An isoleucine lay at the heart of the site, where both helices of a 64-residue minibinder met the target, a core-binding (CB) domain-containing protein from Bacteroidales. Around it stretched a largely helical, hydrophobic surface with charged residues at its edges.

The target sequence was: MRSTFSVIFYLKKDKVKKDGTSPIMGRITVDGTQVQFSCKVSIEPNLWGIKGGRAVGKSVTAREINRMLDKLRAAITRHYQEIMERDSFVTAEKVRNAFLGLEYRRQTLIKAYDLFLEDYAKKVDCGMKAKNTLYKYNAVYDHLKDFLQSHYHVSDIALKEILPTLITDFEAYLRADCRLSPNTV

The starting binder was: QNEEEMDKETVELAALLAEFFAPVIEEMMEEVDDEDEEEELEEQLKKLKKLAKKLREAYEKAKQ

Every structure and every effect on binding described here came from computation, not experiment. In the starting model, the binder's first helix made most of the contacts, and L51 from its second helix joined it at that isoleucine, target I167. Each step placed one or two substitutions in the incumbent, the best binder up to that point.

The first step, A18Y, was predicted to hurt binding. Binder A18 had rested against target I167, and with tyrosine there the binder could not be placed reliably. A large aromatic ring probably did not fit a space that suited a methyl group. The starting design remained the incumbent.

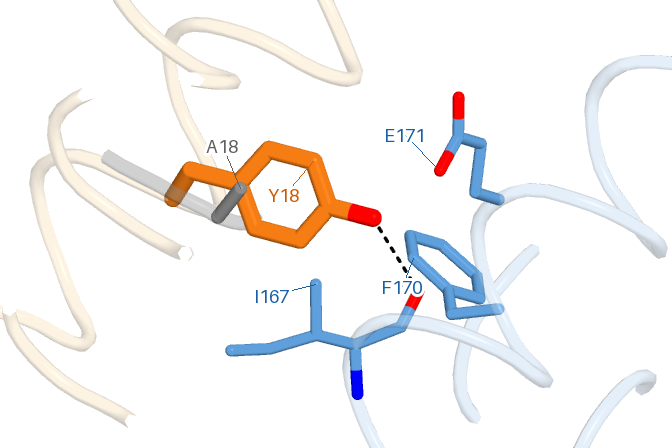
A18Y is shown near target I167, F170 and E171, with the old side chain in gray, the new one in orange and target residues in blue. The close-ups each come from a single predicted structure, whose polar contacts are dashed; the text goes by what most predictions agree on, which may be fewer bonds.

Per the model, L16F+F20L probably impaired recognition of the target severely. Binder L16 had lain against target K136, Y137 and V140, and binder F20 among target L109, A112, Y113 and F116. The variant gave no trustworthy pose. Because the swap kept both positions hydrophobic, shape presumably mattered, though neither substitution could be blamed individually.

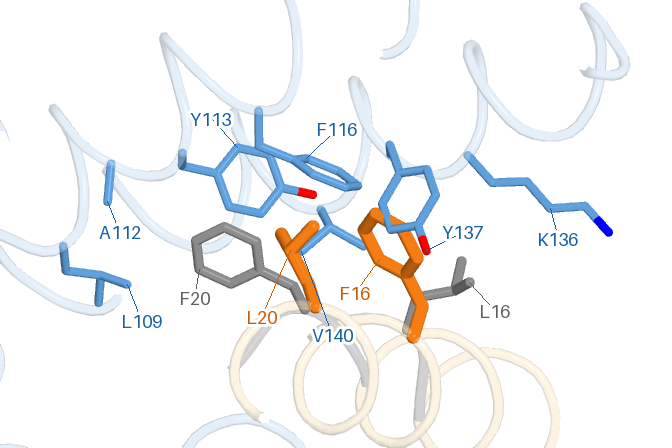
L16F+F20L is laid onto the earlier design's pose, beside target L109, A112, Y113, F116, K136, Y137 and V140.

After L13M, modelled binding moved upward relative to the incumbent. Leucine had touched target V140 and L174, and methionine kept both while also reaching target H143. Its longer, unbranched side chain probably followed this surface more closely without giving up hydrophobic character. L13M was carried forward.

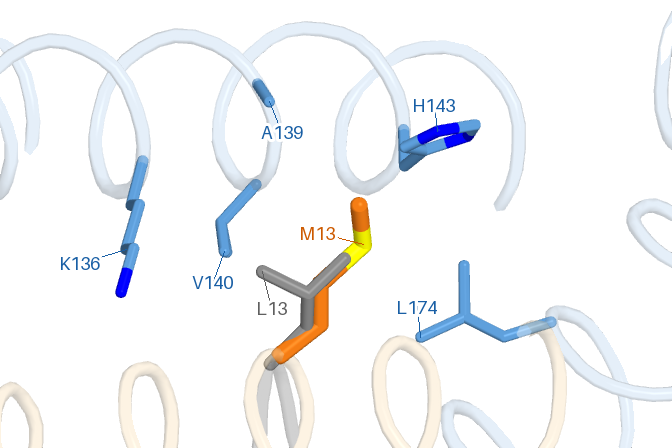
L13M is shown with target K136, A139, V140, H143 and L174.

By the model's reckoning, the Q1M variant was about as good a binder as the incumbent. Neither glutamine nor methionine at the binder's N-terminus made lasting contact with the target, so the added hydrophobicity apparently had nothing to act on. Q1 stayed.

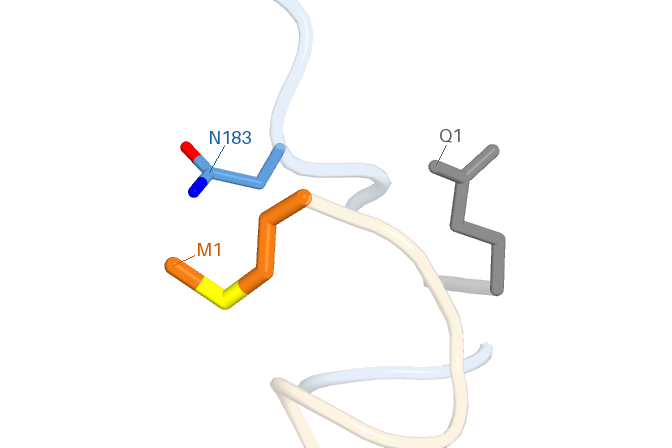
Q1M is shown near target N183, with the old binder laid onto the new pose.

The A14R change was predicted to hurt binding badly. Binder A14 had sat against target E171, and the arginine variant had no dependable placement. Arginine can pair with glutamate, but it needs room to do so, and the helix probably ran too close to the target here. Alanine was retained.

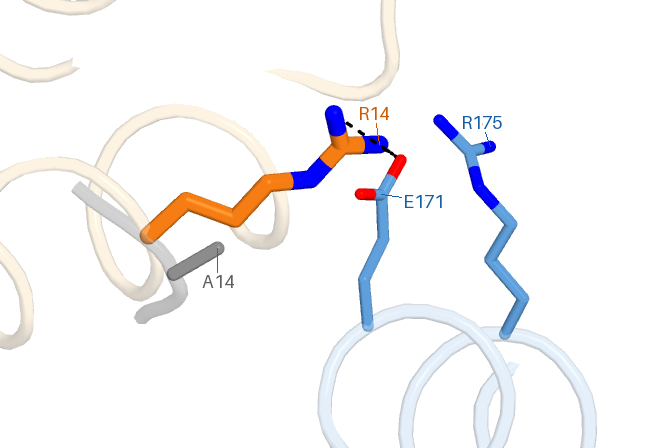
A14R is shown with target E171 and R175.

Per the model, P23H probably enhanced recognition of the target. The proline, within the first helix, had made no steady contact, whereas histidine lay against target F116. Elsewhere, binder V24 gained contact with target I162, binder D33 with target M25, and binder L48 with target P164. The benefit may have come from the new ring contact, from restoring the backbone hydrogen bond that proline denies a helix, or from both. P23H joined L13M in the incumbent.

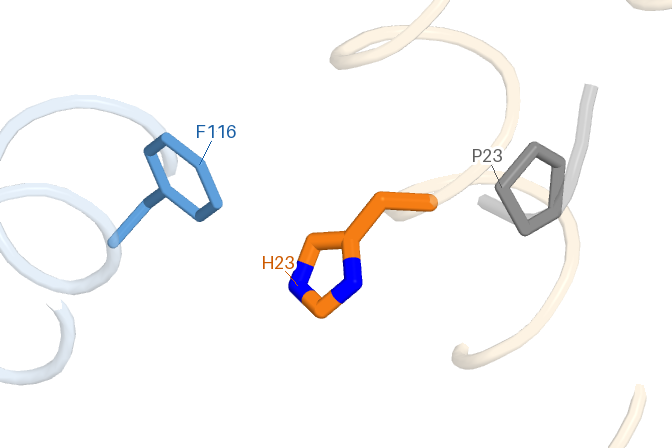
P23H is shown with target F116.

With L51N, computed binding moved downward. Binder L51 had covered target P164 and I167, but asparagine only grazed I167. Binder A18, V24 and L48 also lost their respective contacts with target I167, I162 and P164. A shorter, polar side chain seemed a poor match for this hydrophobic patch, and leucine stayed.

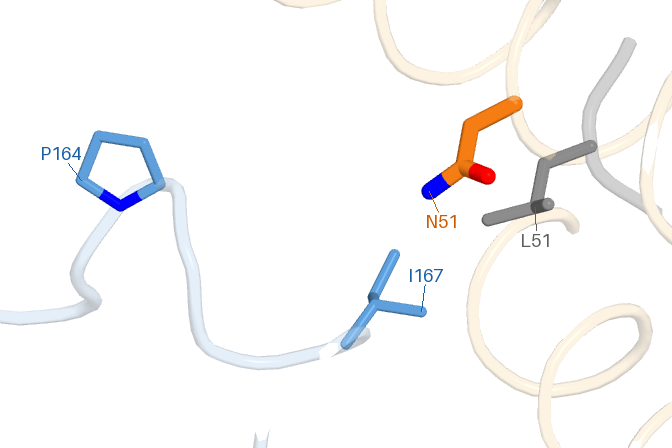
L51N is shown with target P164 and I167.

The E31Y variant, by the model's reckoning, bound about as well as the incumbent. Near the end of the first helix, glutamate had only brushed target S38, K40 and L100. Tyrosine leaned on target L100 and L102 and formed a hydrogen bond to the L100 backbone, while binder D33 lost touch with target M25. Gain and loss may have cancelled, and the incumbent stood.

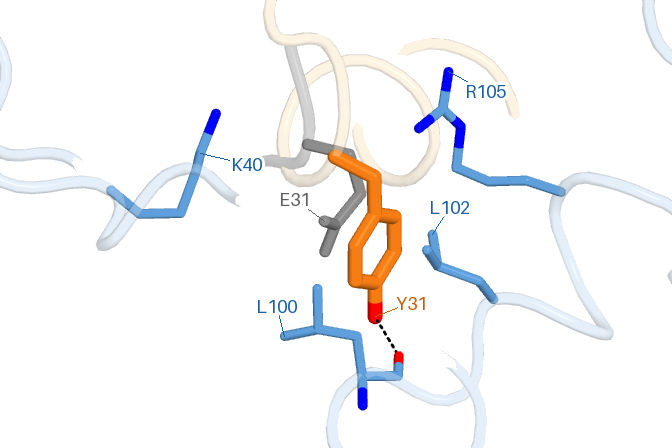
E31Y is shown with target K40, L100, L102 and R105.

The E3P change was essentially neutral for predicted binding. Binder E3 had formed a salt bridge with target R179 in the starting model, but it had no stable partner in the incumbent, and proline found none either. Proline is often tolerated in the first turn of a helix, which may explain the lack of a penalty. It was not adopted.

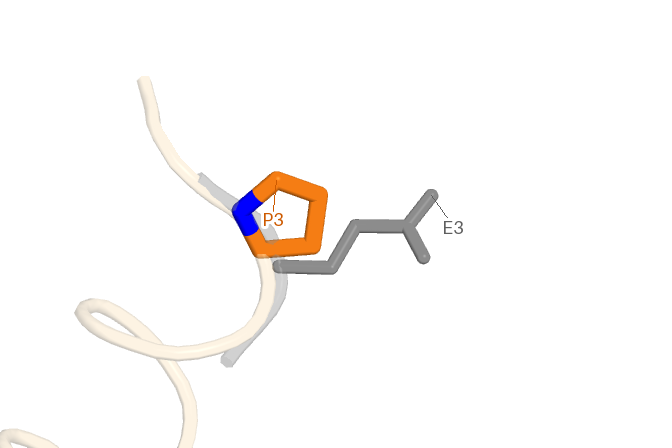
E3P is shown with the old binder laid onto the new pose and no target residue close enough to draw.

Per the model, E27I probably impaired recognition of the target. The starting salt bridge from binder E27 to target K40 was already absent in the incumbent, and neither glutamate nor isoleucine held a steady contact. Binder D33 lost target M25, but that had also happened with E31Y at no evident cost. The contacts did not explain this result, and E27 stayed.

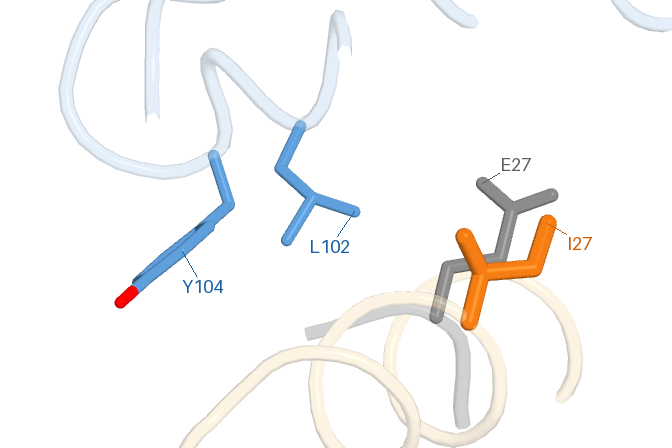
E27I is shown with target L102 and Y104.

After A18M+L51V, modelled binding moved sharply downward. Methionine still touched target I167, as alanine had, but valine lost the leucine's hold on target P164 and I167. Binder V24 and L48 parted from target I162 and P164, respectively, and a new hydrogen bond from binder E19 to target Y137 did not compensate. More bulk at position 18 and less reach at 51 may both have disturbed the fit around target I167. That reading agreed with the earlier single substitutions, but the two effects could not be separated.

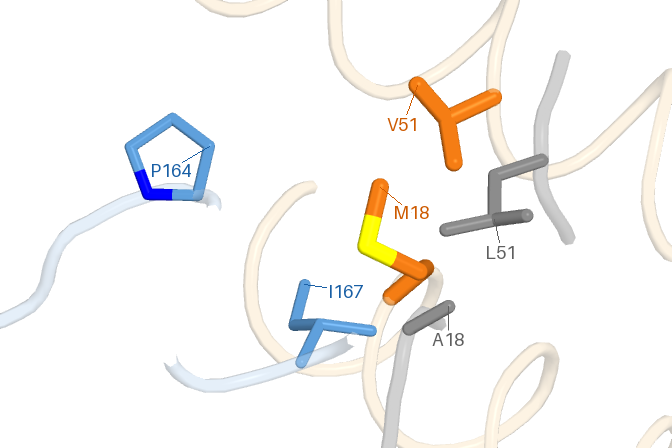
A18M+L51V is shown with target P164 and I167.

By the model's reckoning, the E3D variant roughly matched the incumbent. Aspartate kept the negative charge on a shorter side chain and, like glutamate, found no lasting partner on the target. Together with E3P, this suggested that binder position 3 contributed little. The incumbent was unchanged.

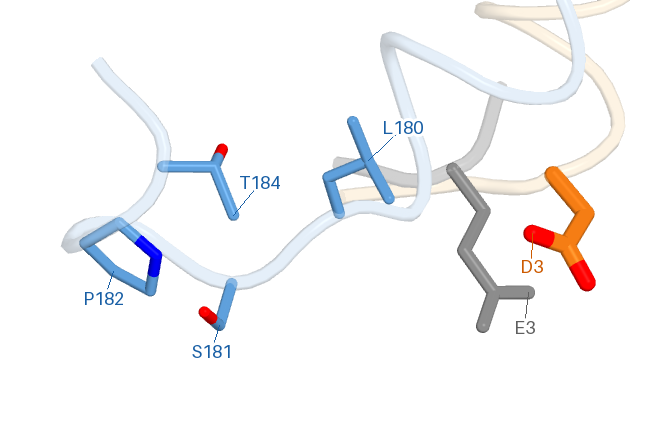
E3D is shown with target L180, S181, P182 and T184.

The E38L change was computed to be about neutral for binding. In the second helix, binder E38 no longer held its starting salt bridges to target K12 and K15, and leucine made no steady contact either. The pose shifted, with binder M28 gaining target Y104 and binder D33 losing target M25. The exchange brought no clear advantage, so E38 stayed.

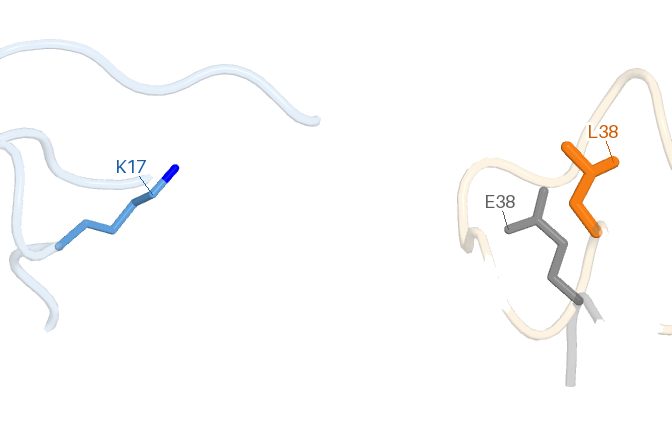
E38L is shown with target K17.

Per the model, V24I probably left recognition of the target intact. Valine and isoleucine both nestled against target L159 and I162. This hydrophobic patch seemed to accept an extra carbon without rewarding it, and valine was kept.

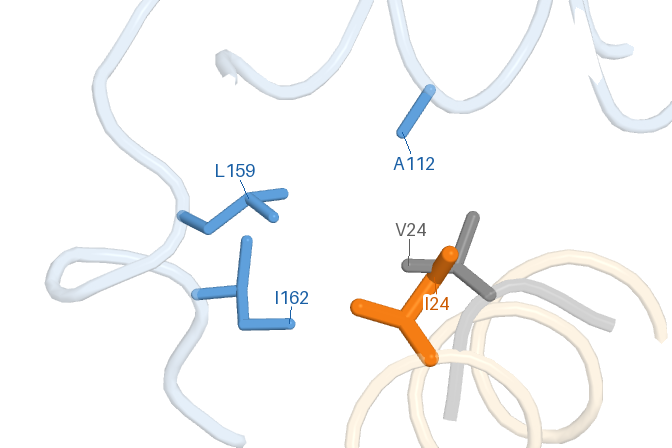
V24I is shown with target A112, L159 and I162.

With F21T+E31Y, predicted binding moved upward. Binder F21 had spanned target L109, I162, L166 and I167, whereas threonine touched only I162. Binder Y31 settled against target L100, which glutamate had merely brushed. The pose shifted, and the binder's second helix gained contacts, L41 with target K160, Q44 with target L163 and L48 with target I167. Binder H23, V24 and L48 gave up target F116, I162 and P164, respectively.

Since E31Y alone had been neutral on the same incumbent, F21T appeared necessary for the gain, though it may have needed the tyrosine too. Removing the bulky ring plausibly let the second helix draw closer to the target. Both substitutions were carried forward.

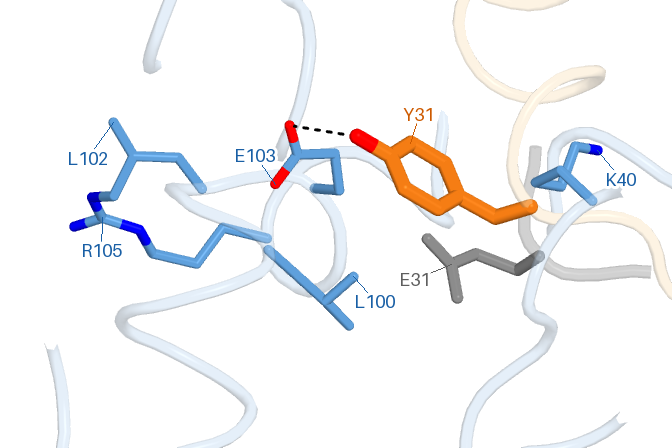
The E31Y substitution of this pair is shown with target K40, L100, L102, E103 and R105.

By the model's reckoning, the T21D+E27D variant was a far weaker binder than the incumbent. Aspartate at binder position 21 still touched target I162, and position 27 had no steady contact before or after. The pose shifted, separating binder L41 from target K160 and binder L51 from target T168. Burying a carboxylate against a hydrophobic surface was a plausible cause. However, position 27 had already proved sensitive, so E27D could not be cleared.

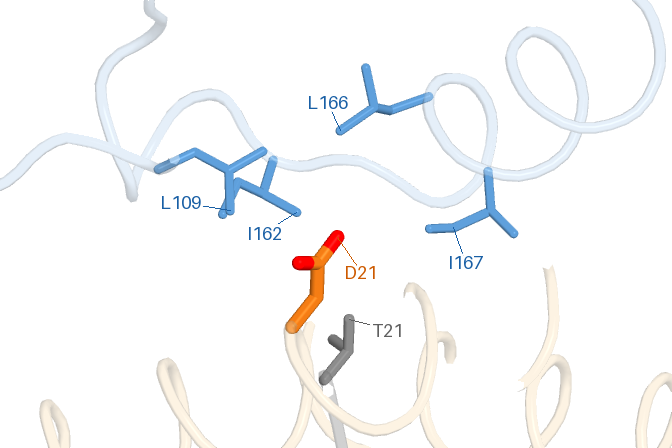
T21D is shown with target L109, I162, L166 and I167.

The I25E change was predicted to hurt binding. In the first helix, binder I25 had pressed against target L159, while glutamate only skimmed target L159 and I162. Binder L41 and Q44 also lost target K160 and L163, respectively. A charge at this hydrophobic contact probably loosened the seating of both helices, and isoleucine stayed.

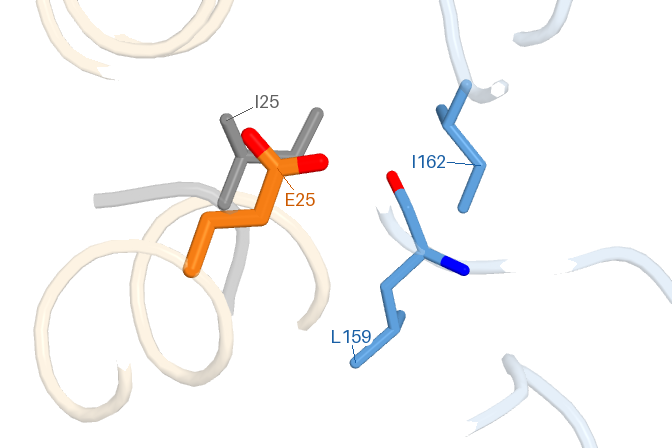
I25E is shown with target L159 and I162.

The best design overall carried L13M+F21T+P23H+E31Y. It was predicted to bind far better than the starting design, and its interface was modelled with confidence.

Its sequence was: QNEEEMDKETVEMAALLAEFTAHVIEEMMEYVDDEDEEEELEEQLKKLKKLAKKLREAYEKAKQ

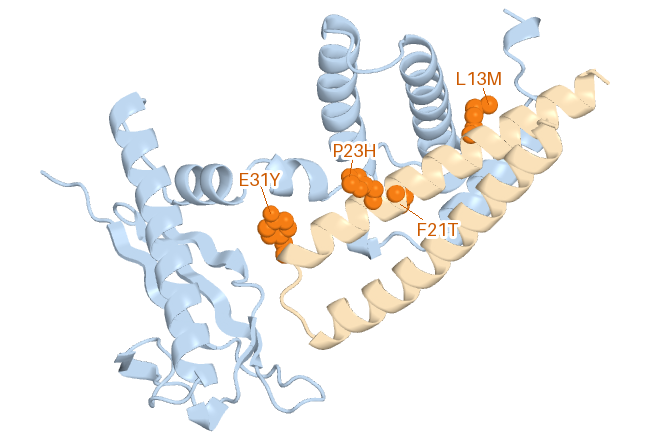
The whole final complex is shown with the target in pale blue, the binder in pale orange and the side chains that differ from the start as orange spheres.

The predictions favored a largely hydrophobic face along the binder's first helix. Methionine at 13 reached target V140, H143 and L174, binder L16 and L17 also met target V140, and binder F20 sat among target L109, A112, Y113 and F116. Valine or isoleucine at 24 and isoleucine at 25 suited target L159. Alanine was preferred at 14 and 18, opposite target E171 and I167, and histidine was preferred to proline at 23. A small, uncharged threonine at 21, paired with tyrosine at 31, accompanied closer engagement of the second helix, where leucine at 51 covered target P164, I167 and T168. Salt bridges from binder D7, E12 and E37 to target R175, K136 and K160, respectively, lined the rim, though no step tested them.

The predictions disfavored bulky side chains at binder positions 14 and 18, a charge at 25, a short polar residue at 51 and isoleucine in place of E27. On the evidence of paired substitutions only, they also argued against exchanging L16 with F20, valine at 51 and aspartate at 21. The substitutions tried at 1, 3 and 38 made little predicted difference. What the modelled target rewarded was a close hydrophobic fit, with small side chains where the first helix ran nearest and enough reach from the second to cover target I167.